The target is the phage tail assembly chaperone protein (TAC) from Lactobacillaceae.

Target sequence: MSKVLGFKSFTLPINGKDEKFSFNMRFSELLDEFVKGTNNGITFEVGLKMVMSKLIMEESPIALRDILLVANHAVGGKLTVKTLNDYFEEDGTDLDALSQMVITNLEETRFTSKVVAAVQKQAAAQ

Starting minibinder sequence: SPFSEEEVIRRVDALFRESLEREEAVSREEAYAFIEALGGSERAIEIIVEHVRSRMREASGAERLELLFLLFELKEAYEEYLRRHA

Co-folded model of the target and the binder:
């Protein structure tokens, strides 16, 4: 019955190339640096919760973009903010579907699942 | 150190600005060349890390992410420099 969570990964077709993304250990390291780069007083868990709340509760396309970029660089990708913004603006990009796919992957990833579940429970109670 | 703190800062800021102007992330090869040009100095990387983190504290949104990726690439390039010169 116990679910053994791993690290989710996926690809997206951006500018005619299958770009890779992963919520692996490197993703956690980069995200930790990102959330702590401005405030030495917050923990990783607090920073992750802030980002997840923007994604899930605020439905922020900025949070979605930021998560995707970190996940891309976690596997050696070189996507830029400009490239992701352009991708989001393409007629074929369904941001709601993309957001849900990212949330589902984060729910099923070892390092993020508990925080995501907590934020989702909070959102459902509103 | 053959470069002053001020000169190291000026150079990393130029690298960042140029990458934004051309809309391309700093490549692994470019980051390595940058570290090598500074002599692979431990003092230089320490200055870079502190400076970029300081800029991240004041940046928001897209700029903070781009600074994060620059920091990551330069740190990885420094580690590669150490491996090649071990």
């Amino acid at each position: 019955m116990s679910k053994v969570l791993g690290f989710k990964s996926f690809t997206l077709p951006i500018n005619g190339k299958d770009e890779k993304f992963s919520f692996n250990m490197r993703f956690s390291e980069l995200l930790d640096e990102f959330v702590k780069g401005t405030n030495n007083g917050i923990t990783f868990e607090v920073g992750l919760k802030m980002v997840m709340s923007k994604l899930i509760m605020e439905e922020s396309p900025i949070a979605l973009r930021d998560i995707l970029l970190v996940a891309n660089h976690a596997v050696g990708g070189k996507l830029t903010v400009k490239t992701l913004n352009d991708y989001f603006e393409e007629d074929g990009t369904d941001l709601d579907a993309l957001s849900q796919m990212v949330i589902t992957n984060l729910e099923e990833t070892r390092f993020t699942s508990k925080v995501v579940a907590a934020v989702q429970k909070q959102a459902a109670a509103q | 150190s053959p470069f002053s703190e001020e000169e190291v800062i000026r150079r990393v800021d130029a690298l960042f600005r140029e990458s934004l102007e051309r809309e391309e992330a700093v490549s692994r090869e470019e980051a390595y060349a940058f570290i090598e040009a500074l002599g692979g100095s431990e003092r230089a990387i320490e200055i870079i890390v502190e400076h970029v983190r300081s800029r991240m504290r004041e940046a928001s949104g897209a700029e903070r992410l781009e600074l994060l990726f620059l920091l990551f690439e330069l740190k990885e390039a420094y580690e590669e420099y150490l491996r090649r010169h071990a």

All structures and effects on binding described here are computational predictions, not measurements.

The first mutant changes phenylalanine 69 to leucine in helix 4 of the binder, and predicted affinity is essentially unchanged from the starting design, which remains the reference. Phe69 packs against the target's Leu69, Val70 and His73. Leucine gives up Val70 but reaches the target's Leu30, suggesting that either hydrophobic side chain can serve this patch.

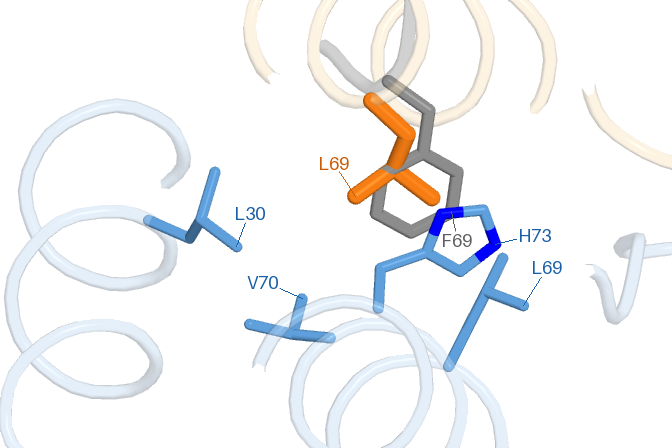
Phenylalanine 69 to leucine, with the old side chain in gray, the new one in orange, and target Leu30, Leu69, Val70 and His73 in blue. Each close-up shows one of several predicted models, with close polar atoms joined by dashes; only those that persist from model to model count as bonds in the text.

Changing phenylalanine 72 to aspartate, also in helix 4, raises predicted affinity. The ring lies against the target's Arg26 and Leu30, whereas aspartate forms a salt bridge with Arg26 and still touches Leu30. A polar group plausibly suits the charged arginine better than a bare ring does. This mutant becomes the reference.

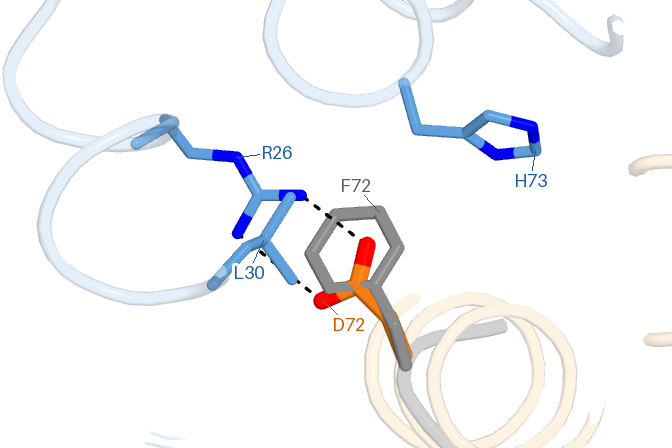
Phenylalanine 72 to aspartate, with target Arg26, Leu30 and His73.

A double mutant in helix 4, phenylalanine 69 to glutamate and glutamate 73 to lysine, is predicted to destabilize the complex severely. No reliable binding mode emerges, so new contacts cannot be assigned. One mutation puts a charge into the largely hydrophobic patch at target Leu69 and Val70, and the other reverses a charge that pairs with target Lys78. Either could be responsible.

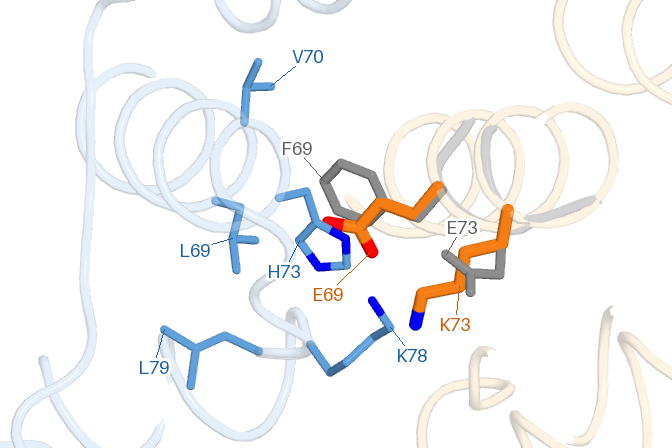
Phenylalanine 69 to glutamate and glutamate 73 to lysine, laid onto the reference pose, with target Leu69, Val70, His73 and Lys78.

With glycine 61 to isoleucine and arginine 64 to tryptophan, predicted affinity falls sharply. In the reference, Gly61 sits in a loop and only grazes the target's Phe34, while Arg64, in helix 4, packs on that residue and hydrogen-bonds to its backbone. The mutant cannot be placed with confidence. Added bulk may crowd Phe34, but the two mutations cannot be judged separately.

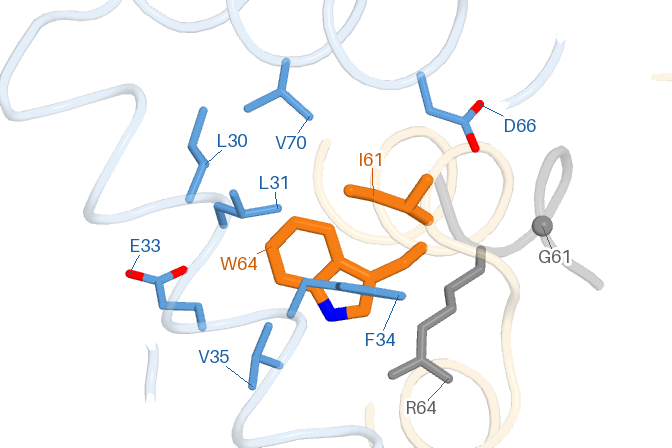
Glycine 61 to isoleucine and arginine 64 to tryptophan, with target Leu30, Glu33, Phe34 and Val35.

Pairing leucine 68 to arginine with phenylalanine 69 to valine causes a large drop in predicted affinity. Leu68 rests on the target's Leu30, Glu33 and Phe34, next to the patch that Phe69 covers. The mutant's position on the target is uncertain. Charging one of these helix 4 residues and shrinking the other probably weakens the hydrophobic center of the interface.

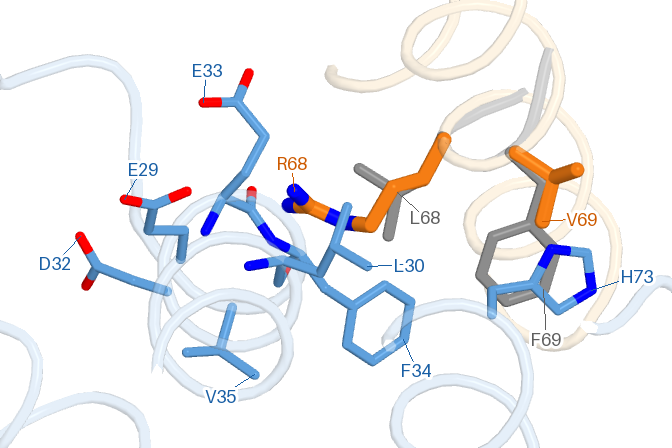
Leucine 68 to arginine and phenylalanine 69 to valine, laid onto the reference pose, with target Leu30, Glu33, Phe34 and His73.

Glutamate 66 to leucine, together with phenylalanine 69 to asparagine, is predicted to destabilize the complex greatly. Again no dependable pose is found. Leucine cannot reproduce the hydrogen bond from Glu66, in helix 4, to the backbone of target Val81, and asparagine is a small, polar substitute for the ring against target Leu69 and Val70. Both losses may contribute.

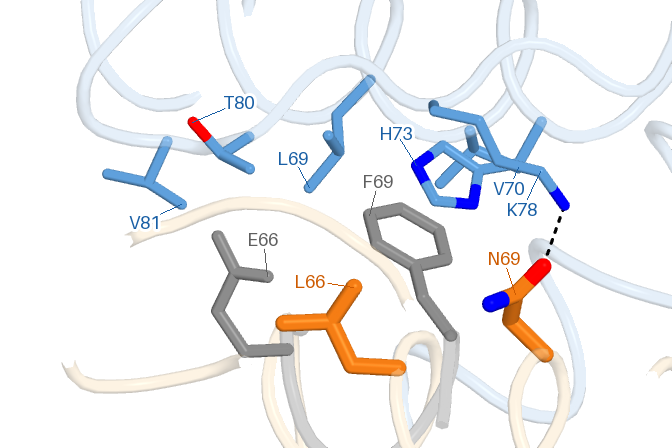
Glutamate 66 to leucine and phenylalanine 69 to asparagine, with target Leu69, Val70, His73 and Val81.

Predicted affinity falls when leucine 65 to isoleucine is combined with leucine 68 to methionine in helix 4. Residue 65 keeps the target's Phe34 and Asp66 and trades Val81 for Leu69, while Met68 touches the same target residues as Leu68. The contacts do not explain the decline, although side-chain shape may matter. The reference still carries only the Asp72 substitution.

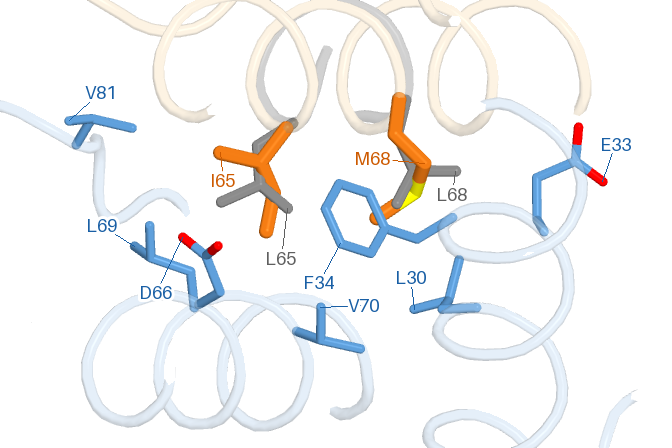
Leucine 65 to isoleucine and leucine 68 to methionine, with target Leu30, Glu33, Phe34, Asp66, Leu69 and Val81.

Arginine 53 to glycine, in helix 3, combined with phenylalanine 69 to leucine, is predicted to stabilize the complex. Gly53 loses the salt bridge to target Glu33, and leucine again exchanges target Val70 for Leu30. In a binder loop, Glu23 gains a salt bridge to target Lys82 and Glu24 packs on target Lys78. These loop contacts also appear in the first mutant without a predicted benefit, so the source of the gain is unclear. Both mutations enter the reference.

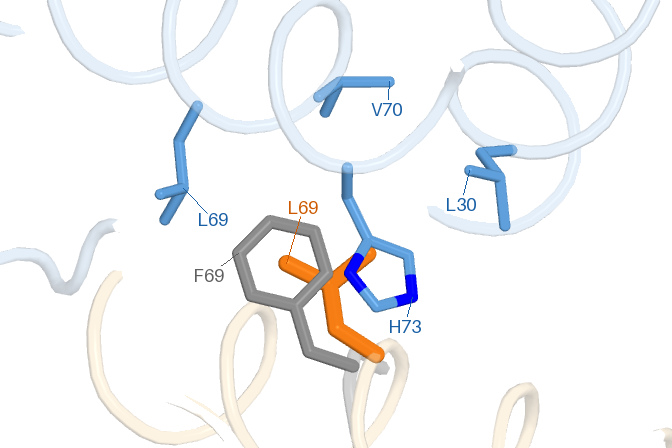
Phenylalanine 69 to leucine in the double mutant, with target Leu30, Leu69, Val70 and His73.

The single mutation glutamate 66 to valine lowers predicted affinity steeply. Glu66 packs on the target's Val81 and hydrogen-bonds to its backbone, but valine makes no lasting contact, and binder Glu24 also loses its hold on target Lys78. The exposed backbone at Val81 appears to need a hydrogen-bond acceptor, which valine lacks.

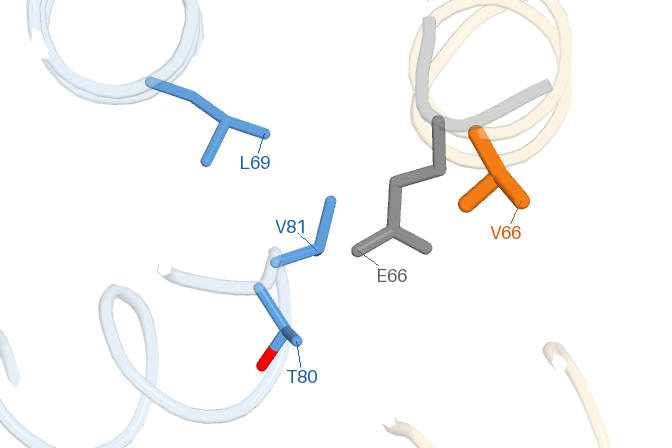
Glutamate 66 to valine, with target Leu69, Thr80 and Val81.

Aspartate 72 to tyrosine leaves predicted affinity about level. Tyrosine replaces the salt bridge to target Arg26 with packing on that residue and keeps the contact with Leu30. The charge pair is therefore apparently dispensable, perhaps because a ring with a polar hydroxyl offers comparable compensation. The reference retains Asp72.

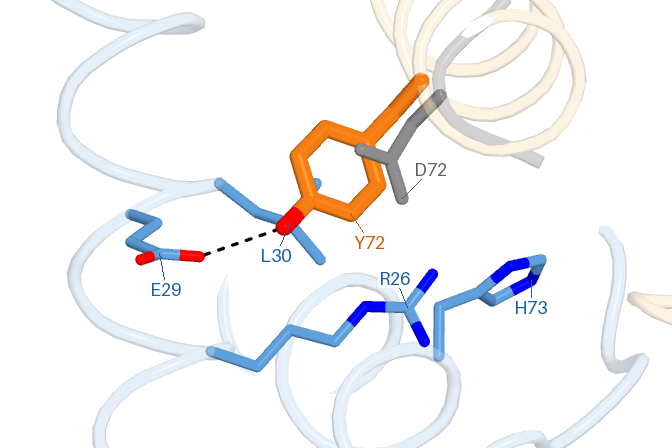
Aspartate 72 to tyrosine, with target Arg26, Glu29, Leu30 and His73.

Mutating glutamate 66 to threonine is predicted to destabilize the complex. Threonine only brushes the target's Val81, and the backbone hydrogen bond disappears. Polarity alone seems insufficient, since a hydroxyl on a short, branched side chain may not reach the site that the carboxylate occupies.

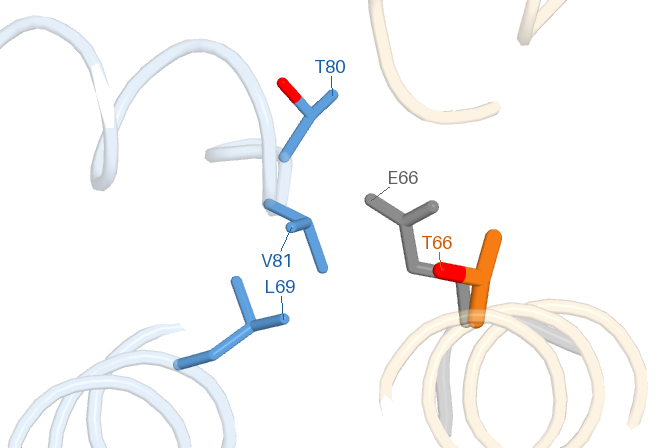
Glutamate 66 to threonine, with target Leu69, Thr80 and Val81.

In a binder loop, glutamate 23 to aspartate has no appreciable effect on predicted affinity. Both acids pack on the target's Lys82 and form a salt bridge with it. The shorter one avoids a close approach to the like charge of target Asp86, but this brings no evident advantage, and Glu23 stays.

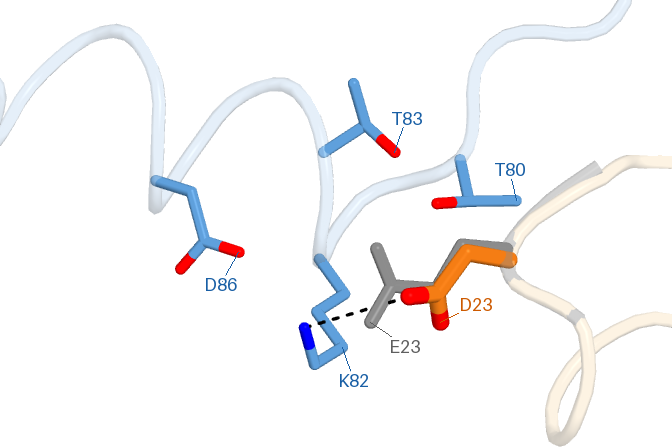
Glutamate 23 to aspartate, with target Thr80, Lys82, Thr83 and Asp86.

Predicted affinity rises with leucine 68 to phenylalanine. In the current reference, Leu68 touches the target's Glu33 and Phe34 but no longer Leu30, whereas phenylalanine spans all three. The larger ring probably covers this surface more fully, outweighing the loss of a few neighboring contacts, including the hydrogen bond from binder Arg64 to the Phe34 backbone. Phe68 is carried forward.

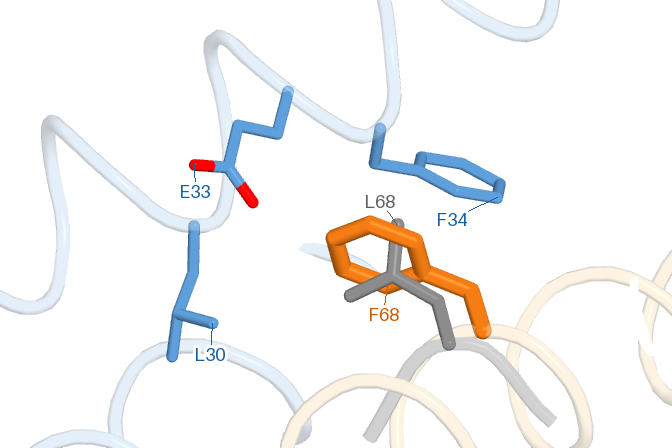
Leucine 68 to phenylalanine, with target Leu30, Glu33 and Phe34.

Replacing leucine 65 with tryptophan is predicted to destabilize the complex strongly. Tryptophan keeps leucine's contacts with target Phe34, Asp66 and Leu69, and adds packing on Val70 and a hydrogen bond to Asp66. These additions do not account for the result. The indole may simply be too large to sit here without strain.

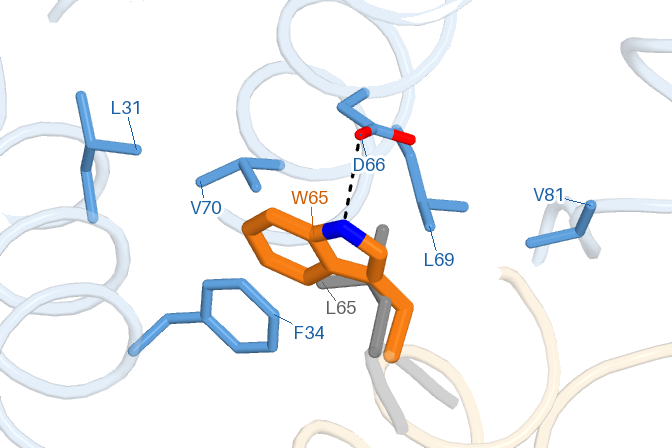
Leucine 65 to tryptophan, with target Phe34, Asp66, Leu69 and Val70.

With glutamate 66 to aspartate, predicted affinity holds roughly steady. Aspartate preserves the hydrogen bond to the backbone of target Val81 and packs on Thr80 and Val81. Set beside the valine and threonine mutants, this suggests that the carboxylate matters more than the exact length of the side chain. The reference keeps Glu66.

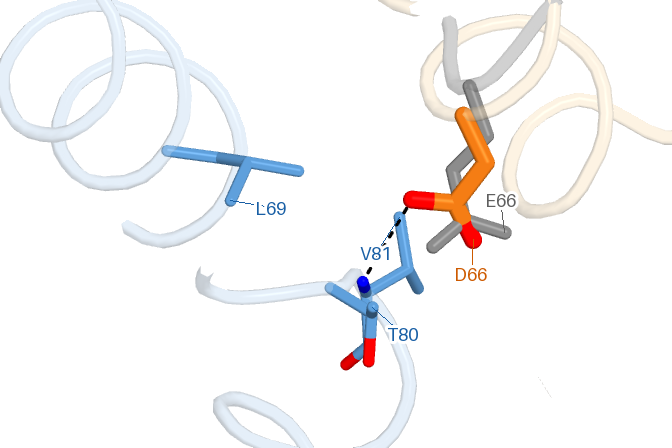
Glutamate 66 to aspartate, with target Leu69, Thr80 and Val81.

Alanine 62 to isoleucine and phenylalanine 68 to tyrosine, both in helix 4, together lower predicted affinity substantially. Ile62 adds target Phe34 to alanine's contact with Val81, while Tyr68 leaves Phe34 and hydrogen-bonds to target Glu29. The binder shifts, and its Glu24 separates from target Lys78. Either the bulk at position 62 or the new hydroxyl could be displacing the helix.

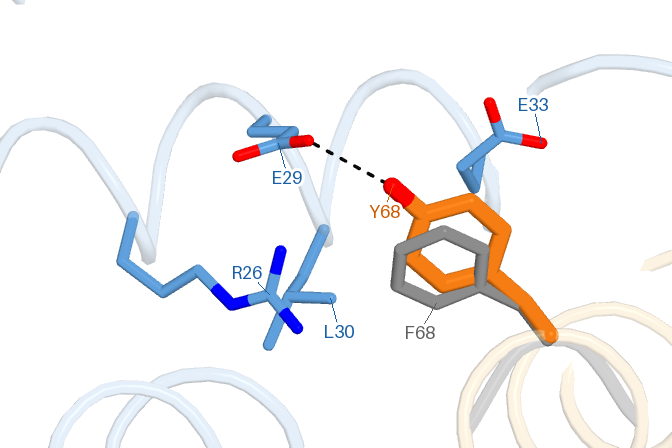
Phenylalanine 68 to tyrosine, with the reference binder laid onto the new pose and target Arg26, Glu29, Leu30 and Glu33.

Combining alanine 62 to glycine with glutamate 73 to arginine is predicted to stabilize the complex. Gly62 only skims the target's Arg65 and Val81, where alanine packs on Val81. Glu73 has no persistent partner in this reference, but Arg73 packs on target His73 and Gly76 and hydrogen-bonds to the His73 side chain and the backbones of His73 and Gly77. Arginine is well suited to donating bonds to carbonyls where a helix ends, although neither mutation is tested alone. This mutant becomes the reference.

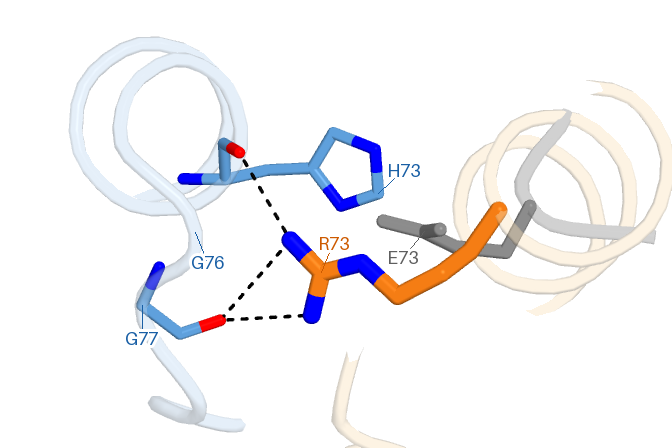
Glutamate 73 to arginine, with target His73, Gly76 and Gly77.

That reference is the best design overall, with a confidently modelled interface and a predicted affinity far above that of the start. It carries Gly53, Gly62, Phe68, Leu69, Asp72 and Arg73.

Final sequence: SPFSEEEVIRRVDALFRESLEREEAVSREEAYAFIEALGGSERAIEIIVEHVGSRMREASGGERLELFLLLDRLKEAYEEYLRRHA

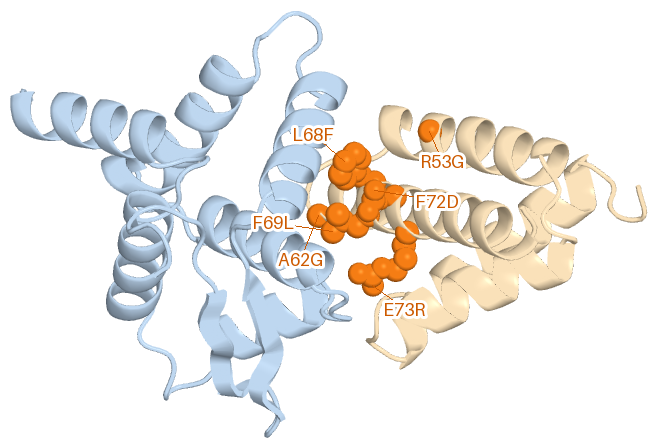
The final complex, with the target in pale blue, the binder in pale orange and the side chains that differ from the start as orange spheres.

The predictions favor a binder whose helix 4 lays well-fitted hydrophobic side chains across the target's Leu30, Phe34, Leu69 and Val70: leucine at position 65, phenylalanine at 68, and leucine or phenylalanine at 69. Around this core, they favor a carboxylate at 66 for the backbone of target Val81, and aspartate or tyrosine at 72 beside target Arg26. Arginine at 73, facing target His73 and the following loop, is favored in combination with glycine at 62. Binder Arg64 packs on target Phe34 and Thr38, and acidic loop residues at 23 and 24 complement target Lys82 and Lys78.

The clearest changes to avoid, by these predictions, are tryptophan at 65 and loss of the carboxylate at 66. Charged or polar residues at 68 and 69, and added bulk at 61, 62 and 64, also fare poorly, though that evidence comes only from double mutants.